Mutations in a nanobody against a Dyadobacter sorting domain protein

The target is the secretion system C-terminal sorting domain-containing protein from Dyadobacter sp. 50-39: MAVVGIEEQETAAPATDLFVSPNPNSGQFEVSFYLNKGEAAVLSVLDMRGNAHFRQTLSGEGIHRQKISLSNIPSGTYLVQIKRESGSTSTRTIILK

The starting binder is a 121-residue nanobody: QVQLVESGGGLVQAGDSLRLSCAASGLTLSDYLMGWFRQAPGREREFVASIFGAVGLSYGTDSVKGRFAISRDNAKNTMYLQMNSLKPEDTAVYYCAAKELDPYRDLPWYWGQGTQVTVSS

Predicted complex (target, then binder):
């Protein structure tokens, strides 16, 4: 049986795209983003006073889906940020209930 | 050469309103966490409100919620603090501040020179 394959093409990397779900959430959410070949990044969650409540360094080409669990932090609005080694930064807001 | 220039302070009576402005240069306001702080005589500088300019998301402390509103105009690179129902305890030097968010380091705030707000009873 020959596989009539779809020619797989790497999707053009949306280097600035950053997705967070669910939003609002109770401190458990998933962050999705893409890293280019050879790229490393830092994922962080910051409050509106600029304090970080989560940081993680990530590497490896492709789509990353990172599950985040925050406990014992106040409800409110937070910033989710990916800063890539290239210097580019993507930011999304989340609401913790 | 980041510069933050506050204006709009003054002497007012309790119950009055003021609007403070912070004109920024040397940075693009939408890329920064922008904030207002205040310092009363003999007290530490305290956080009042912030806005992340790219998405327009704002936050204010409980002592000013319902009375103060932070906003921005990205085209003018300017942040505002609308202060309503002012009380004598709001008397302070108000500072505009900007913070570059960096996941590797806790970078310091850039500060303006401050503008005096005095609320008499």
């Amino acid at each position: 049986m020959a596989v009539v394959g779809i020619e797989e093409q790497e999707t053009a990397a949306p280097a600035t795209d950053l997705f967070v779900s669910p939003n609002p959430n109770s401190g458990q959410f998933e962050v999705s983003f893409y890293l280019n070949k050879g790229e490393a990044a830092v994922l962080s969650v910051l409050d509106m006073r600029g304090n970080a409540h989560f940081r993680q360094t990530l590497s490896g080409e492709g789509i990353h889906r990172q599950k985040i669990s925050l406990s014992n932090i106040p409800s409110g609005t937070y910033l989710v940020q990916i800063k890539r080694e290239s210097g580019s930064t993507s930011t999304r807001t989340i609401i913790l209930k | 050469q980041v510069q933050l220039v506050e204006s709009g302070g003054g002497l007012v009576q309790a119950g009055d309103s003021l609007r403070l402005s912070c004109a920024a240069s040397g940075l693009t306001l939408s890329d920064y966490l922008m904030g207002w702080f205040r310092q009363a005589p003999g007290r530490e500088r305290e956080f009042v409100a912030s806005i992340f300019g790219a998405v327009g998301l704002s936050y204010g402390t409980d002592s000013v919620k319902g009375r103060f509103a932070i906003s921005r105009d990205n085209a003018k690179n300017t942040m505002y603090l609308q202060m309503n129902s002012l009380k004598p305890e709001d008397t302070a030097v108000y500072y505009c501040a900007a913070k570059e968010l960096d996941p590797y380091r806790d970078l310091p705030w850039y500060w303006g020179q401050g503008t005096q707000v005095t609320v008499s009873s």

The site centres on the target's loop from Asp47 to Ala52. Neighbouring strands add hydrophobic side chains, including Val42 and Leu79, and the basic Arg55 and Lys83. Numbering is sequential along each chain, not by an antibody scheme. All structures and binding effects here are computed, not measured.

The starting design, our first lead, has no reliably modelled pose, so its residues have no contacts to assign. In the I51L+L57Y+S58R variant, which alters CDR2, the binder's predicted hold is about unchanged. Tyr57 lies against target Gln9 and Thr93, Arg58 meets target Gly5, and Leu51 grazes target Met48. These contacts apparently add little, and the mutations are dropped.

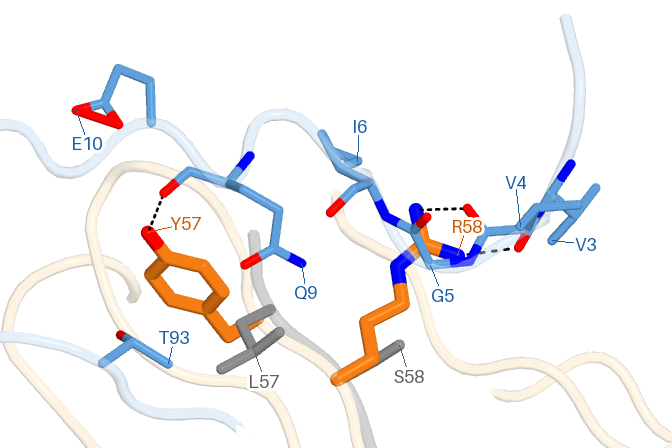
L57Y and S58R near target Gly5, Gln9 and Thr93, with old side chains in gray overlaid on the new pose, new ones in orange and target residues in blue. In every panel, a dashed line is a polar contact in that particular model; only those that persist from model to model count as bonds in the text.

L33V+L57S+Y104N changes all three CDRs of the same starting design. It yields a binder predicted to grip more firmly, which becomes the current lead. The new contacts are all glancing: Val33 with target residues 48 to 50, Ser57 with target Met48, Leu79, Thr91 and Thr93, and Asn104 with target Arg55. They hardly explain the gain, and no single mutation can be credited.

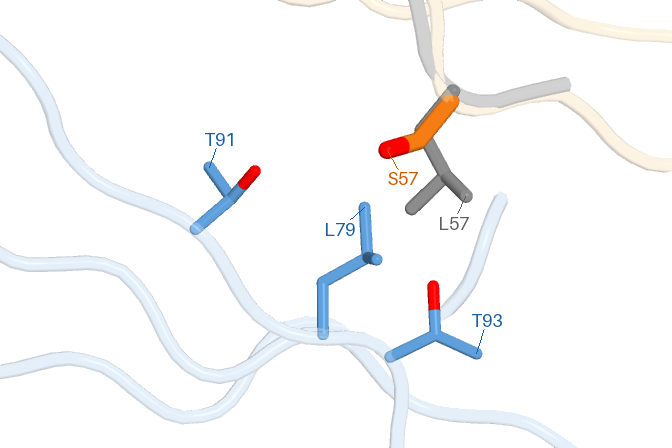
L57S beside target Leu79, Thr91 and Thr93, with the old binder overlaid on the new pose.

N104Y restores the CDR3 tyrosine where asparagine skims target Arg55. With it present, the hold is predicted to tighten, and it is kept. Tyr104 rests against target Val42, plausibly covering nonpolar surface that asparagine cannot. The previous gain therefore probably came from L33V, L57S or both.

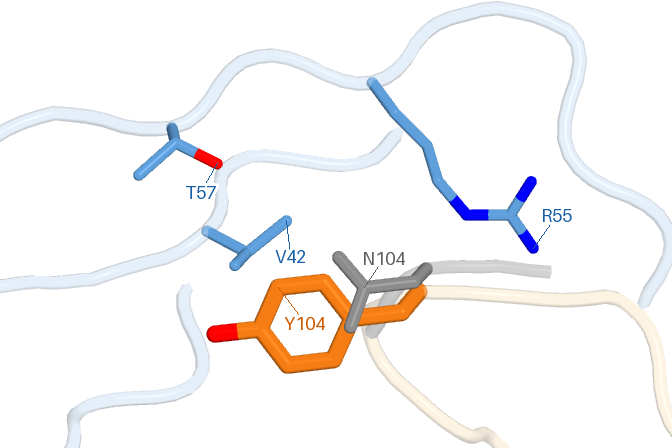
N104Y with target Val42, Arg55 and Thr57.

S50M+F52T+L101F alters CDR2 and CDR3. Ser50 hydrogen-bonds to the backbone of target Met48, Phe52 lies against target Met48 and Leu79, and Leu101 brushes target Leu46, Gly50 and Gln81. The computed effect is strongly unfavorable, and the lead stands. No dependable pose remains; a lost hydrogen bond, lost aromatic packing or crowding could each contribute.

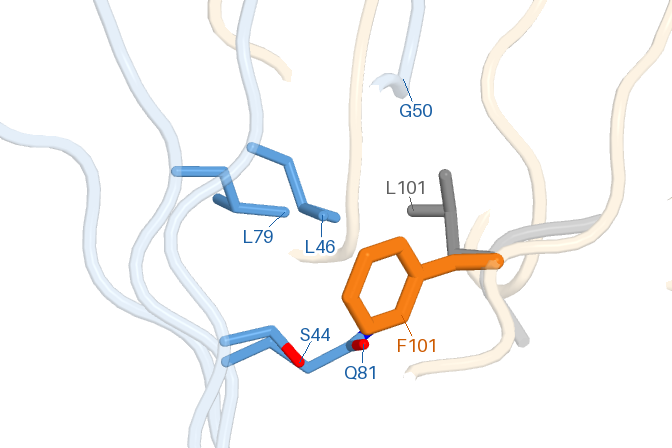
L101F overlaid on the earlier pose, near target Leu46, Gly50 and Gln81.

G53V replaces a CDR2 glycine that makes no consistent target contact. Predicted affinity turns out higher, and this becomes the current lead. Val53 makes no lasting contact either, but the pose moves: Asp31 gains a salt bridge to target Lys83, framework Phe47 meets target Met48, and Tyr59 reaches target Thr77. The benefit looks indirect, perhaps because valine restricts a flexible loop.

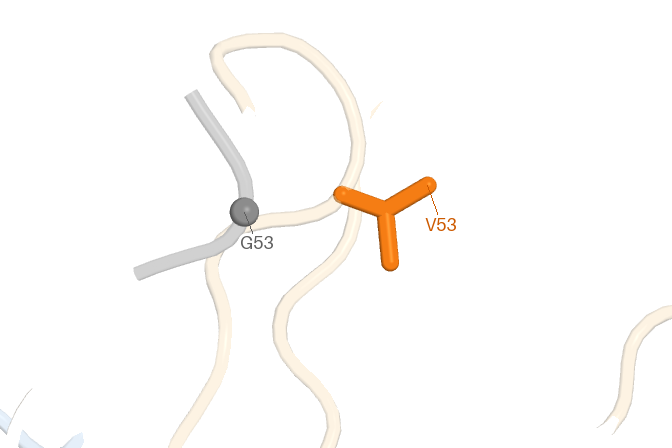
G53V, with no target residue close enough to draw.

Lys99 in CDR3 hydrogen-bonds to target Asn51 and the Arg49 backbone while lying against Gly50 between them. In the K99S variant, the predicted hold is far weaker, and the lysine stays. The model finds no reliable pose, and serine is probably too short to reach these partners.

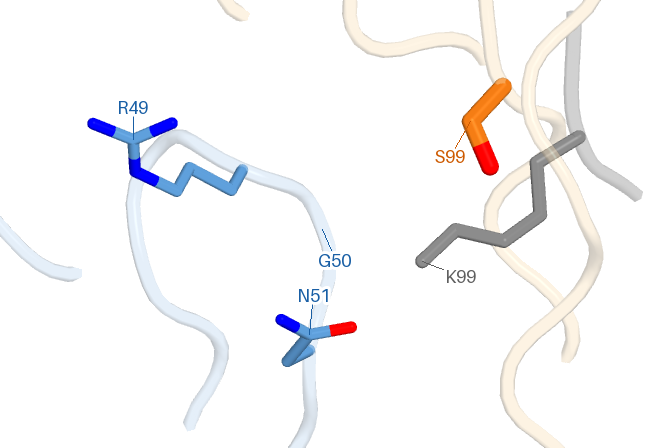
K99S with target Arg49, Gly50 and Asn51.

S50A+F52I+L101F changes the serine bonded to target Met48, the phenylalanine covering target Met48, Gly50 and Leu79, and the leucine now resting on target Gly50. It yields a binder expected to grip far less firmly than the current lead, and is discarded. No clear pose emerges. Keeping position 52 hydrophobic does not rescue this combination, though the three effects cannot be separated.

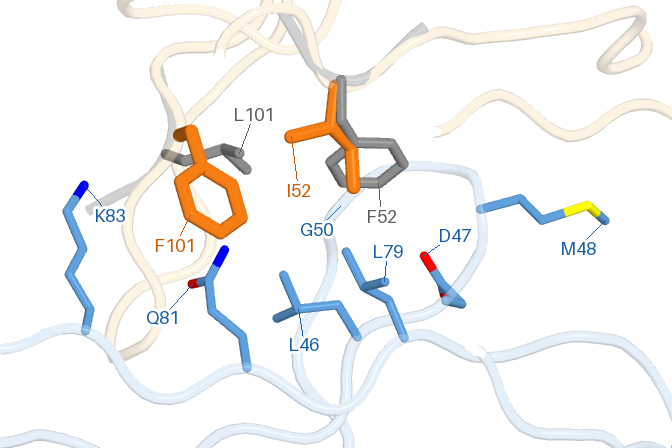
F52I and L101F overlaid on the earlier pose, near target Met48, Gly50 and Leu79.

Y59Q+L101N+P103Q introduces three amides. Tyr59 contacts target Met48 and Thr77 and hydrogen-bonds to target Thr93; Leu101 touches target Gly50; and Pro103 sits on target Val42, its backbone bonded to target Arg55. With these mutations, the hold is predicted to loosen greatly, and none is kept. The pose becomes uncertain, plausibly because polar side chains substitute poorly for nonpolar packing.

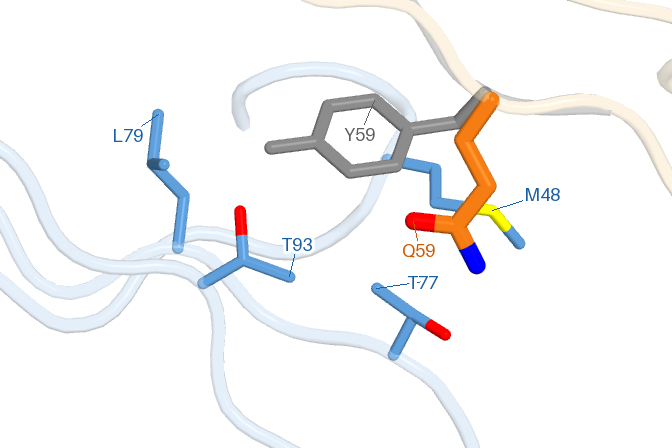
Y59Q overlaid on the earlier pose, near target Met48, Thr77 and Thr93.

L101F alone enlarges the CDR3 side chain resting on target Gly50. Its computed effect is strongly unfavorable, so leucine stays. There is no trustworthy pose, suggesting that a rigid ring does not fit beside the target loop. This mutation could account for both earlier losses that included it, leaving the tolerance of position 52 unknown.

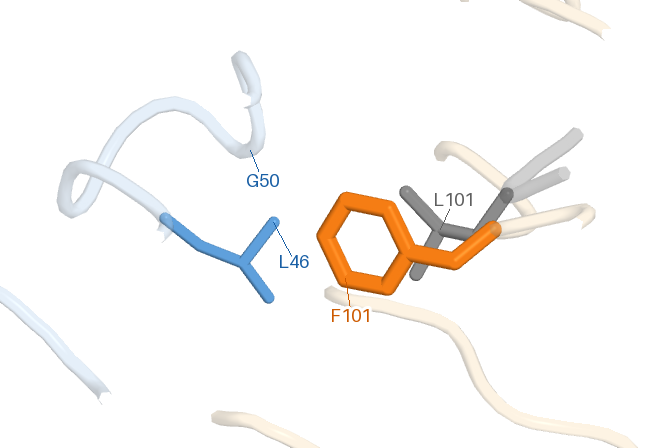
L101F with target Leu46 and Gly50.

P103Y replaces the CDR3 proline that touches target Val42 and bonds through its backbone to target Arg55. Predicted affinity comes out lower, and proline is retained. Tyr103 contacts target Val42 and Lys83, but the binder shifts, and a backbone bond to target Arg55 passes from Arg105 to Tyr104. Proline may hold this stretch in a better shape.

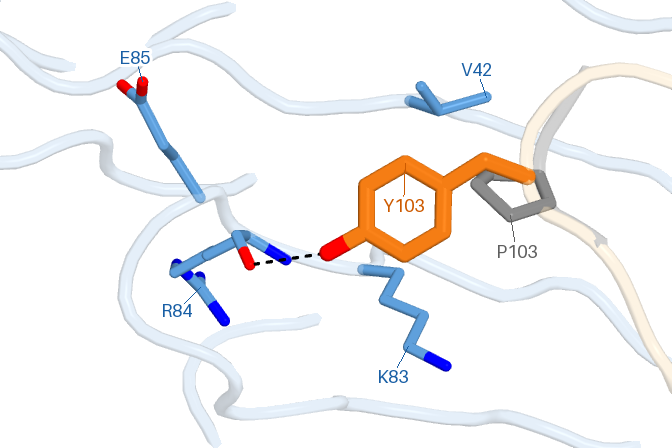
P103Y with target Val42 and Lys83.

Asp106 in CDR3 forms a salt bridge with target Arg55, bonds to the backbone of target Ala52 and touches target Asn51. In the D106Y variant, the modelled hold is far weaker, and the lead stands. Tyr106 only grazes target Arg55, and Arg105 loses its backbone bond there. A bulky neutral ring seems ill suited to this polar, positively charged spot.

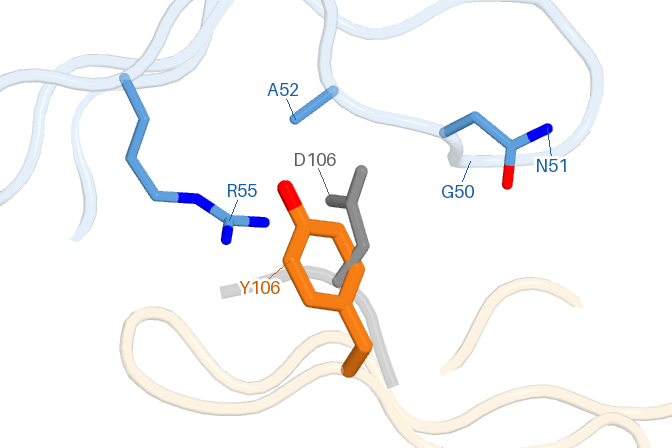
D106Y with target Asn51, Ala52 and Arg55.

S50N lengthens the CDR2 residue bonded to the backbone of target Met48. The resulting binder is predicted to grip far less firmly and is set aside. It has no dependable pose. Asparagine can also hydrogen-bond, so serine's small size and geometry probably matter.

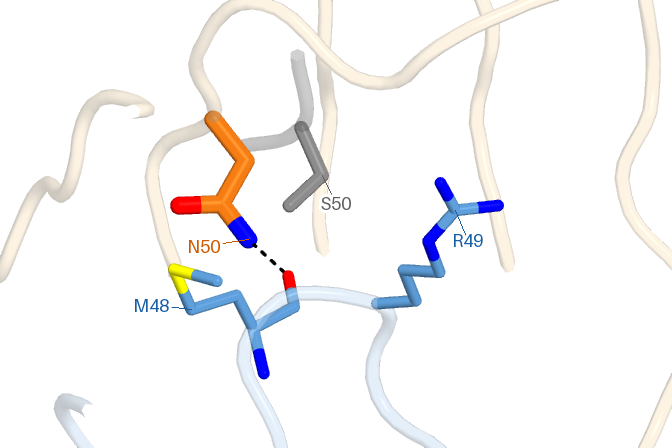
S50N with target Met48 and Arg49.

V55Q changes a CDR2 valine lying against target Thr91. With glutamine present, the hold is expected to stay about the same, and valine is retained. Gln55 keeps that contact, while a shift costs Tyr59 its bond to target Thr93 and Lys99 its packing against target Gly50. Those two interactions appear dispensable.

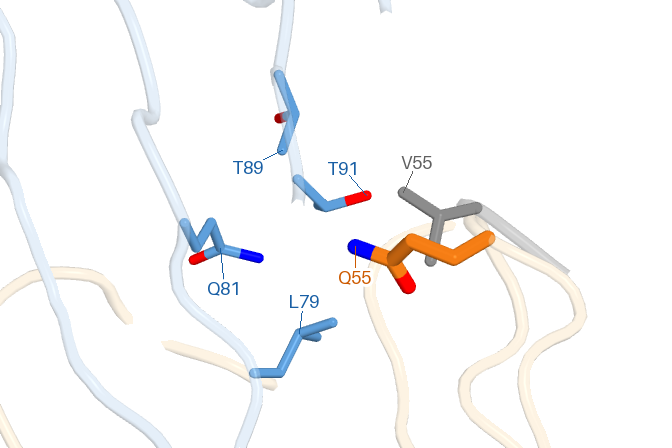
V55Q with target Leu79, Gln81, Thr89 and Thr91.

D106G removes the side chain engaging target Asn51, Ala52 and Arg55. The predicted effect is unfavorable, though less so than with tyrosine, and aspartate stays. Gly106 scarcely reaches target Arg55, and Lys99 comes away from target Gly50. Both substitutions point to the value of the carboxylate, with tyrosine perhaps adding a steric penalty.

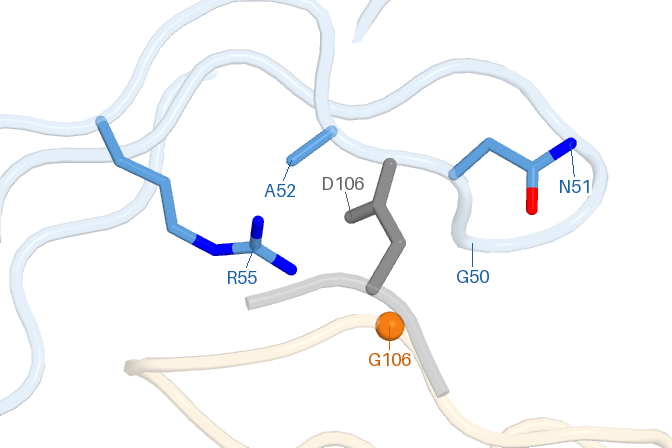
D106G with target Asn51, Ala52 and Arg55.

S57I replaces a CDR2 serine that now has no persistent target contact. Computed affinity turns out higher, making this the current lead. Ile57 settles against target Leu79, and the pose shifts, shedding the same two interactions as with V55Q. Hydrophobic packing is the likely gain. The starting design had leucine here without a clear pose, however, so isoleucine's shape or the changes at positions 33 and 53 may also matter.

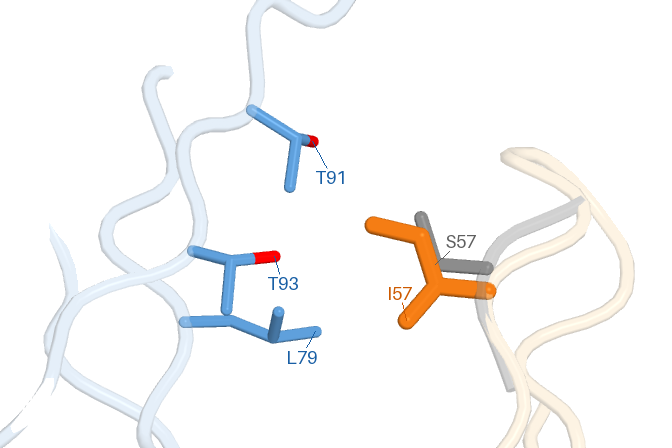
S57I with target Leu79, Thr91 and Thr93.

Lys99 still bonds to target Asn51 and the Arg49 backbone. In the K99L variant, the predicted hold is far weaker, and the lead stands. Leu99 lies against target Gly50 but makes neither bond. As the binder moves, Asp31, Leu101 and Asp106 lose contacts with target Lys83, Gly50 and Asn51, respectively. Together with K99S, this suggests a need for both reach and a hydrogen-bond donor.

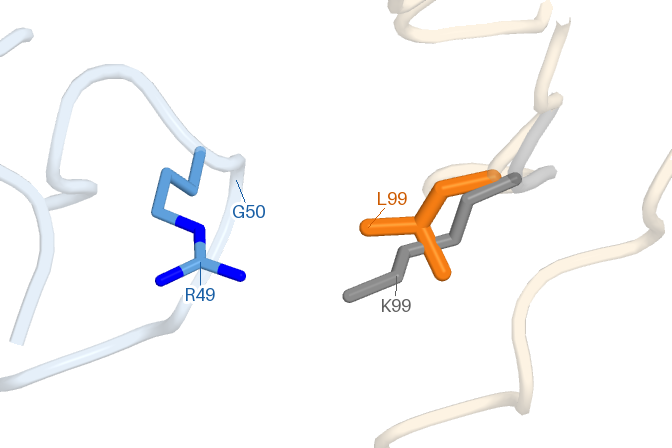
K99L beside target Arg49 and Gly50, with the old binder overlaid on the new pose.

R105E reverses the charge of a CDR3 residue whose backbone bonds to target Arg55. It yields a binder predicted to grip about as firmly as the current lead, and is not adopted. Glu105 keeps the bond, probably because a main-chain interaction depends little on the side chain.

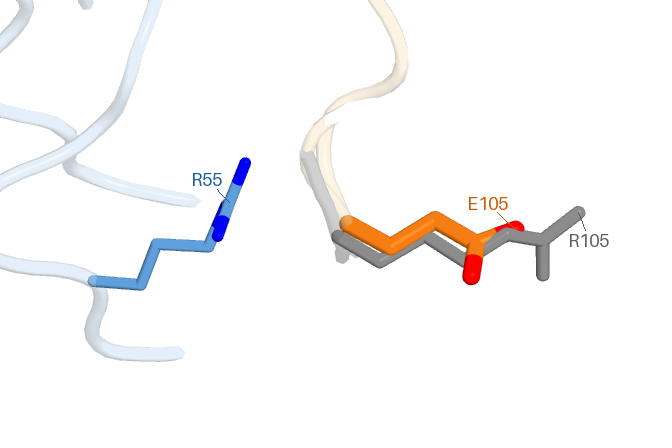
R105E with target Arg55.

The best design overall carries L33V+G53V+L57I relative to the start and is predicted to bind far better, with a confidently modelled interface: QVQLVESGGGLVQAGDSLRLSCAASGLTLSDYVMGWFRQAPGREREFVASIFVAVGISYGTDSVKGRFAISRDNAKNTMYLQMNSLKPEDTAVYYCAAKELDPYRDLPWYWGQGTQVTVSS

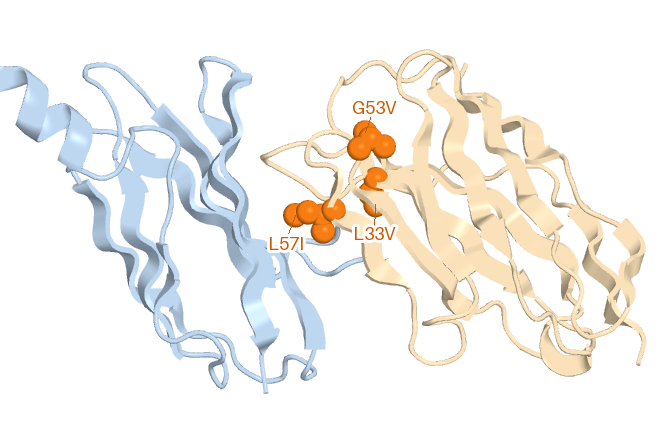
The final complex, with the target in pale blue, the binder in pale orange and side chains that differ from the start as orange spheres.

The predictions favor a binder that hydrogen-bonds to the backbone of the target's loop, using a small serine at position 50, a long lysine donor at 99, and an aspartate at 106 that also pairs with target Arg55. Nonpolar packing surrounds these bonds: Phe52 and Tyr59 on target Met48, Phe52 and Ile57 on target Leu79, Leu101 on target Gly50, and Pro103 and Tyr104 on target Val42. Positions 52 and 59 were never changed alone, so their requirements are less certain. Valine is favored over glycine at 53 despite making no steady contact, while position 55 tolerates glutamine and 105 glutamate. The predictions argue against aromatic rings at 101, 103 or 106, enlarging Ser50, and removing the charged groups of Lys99 or Asp106.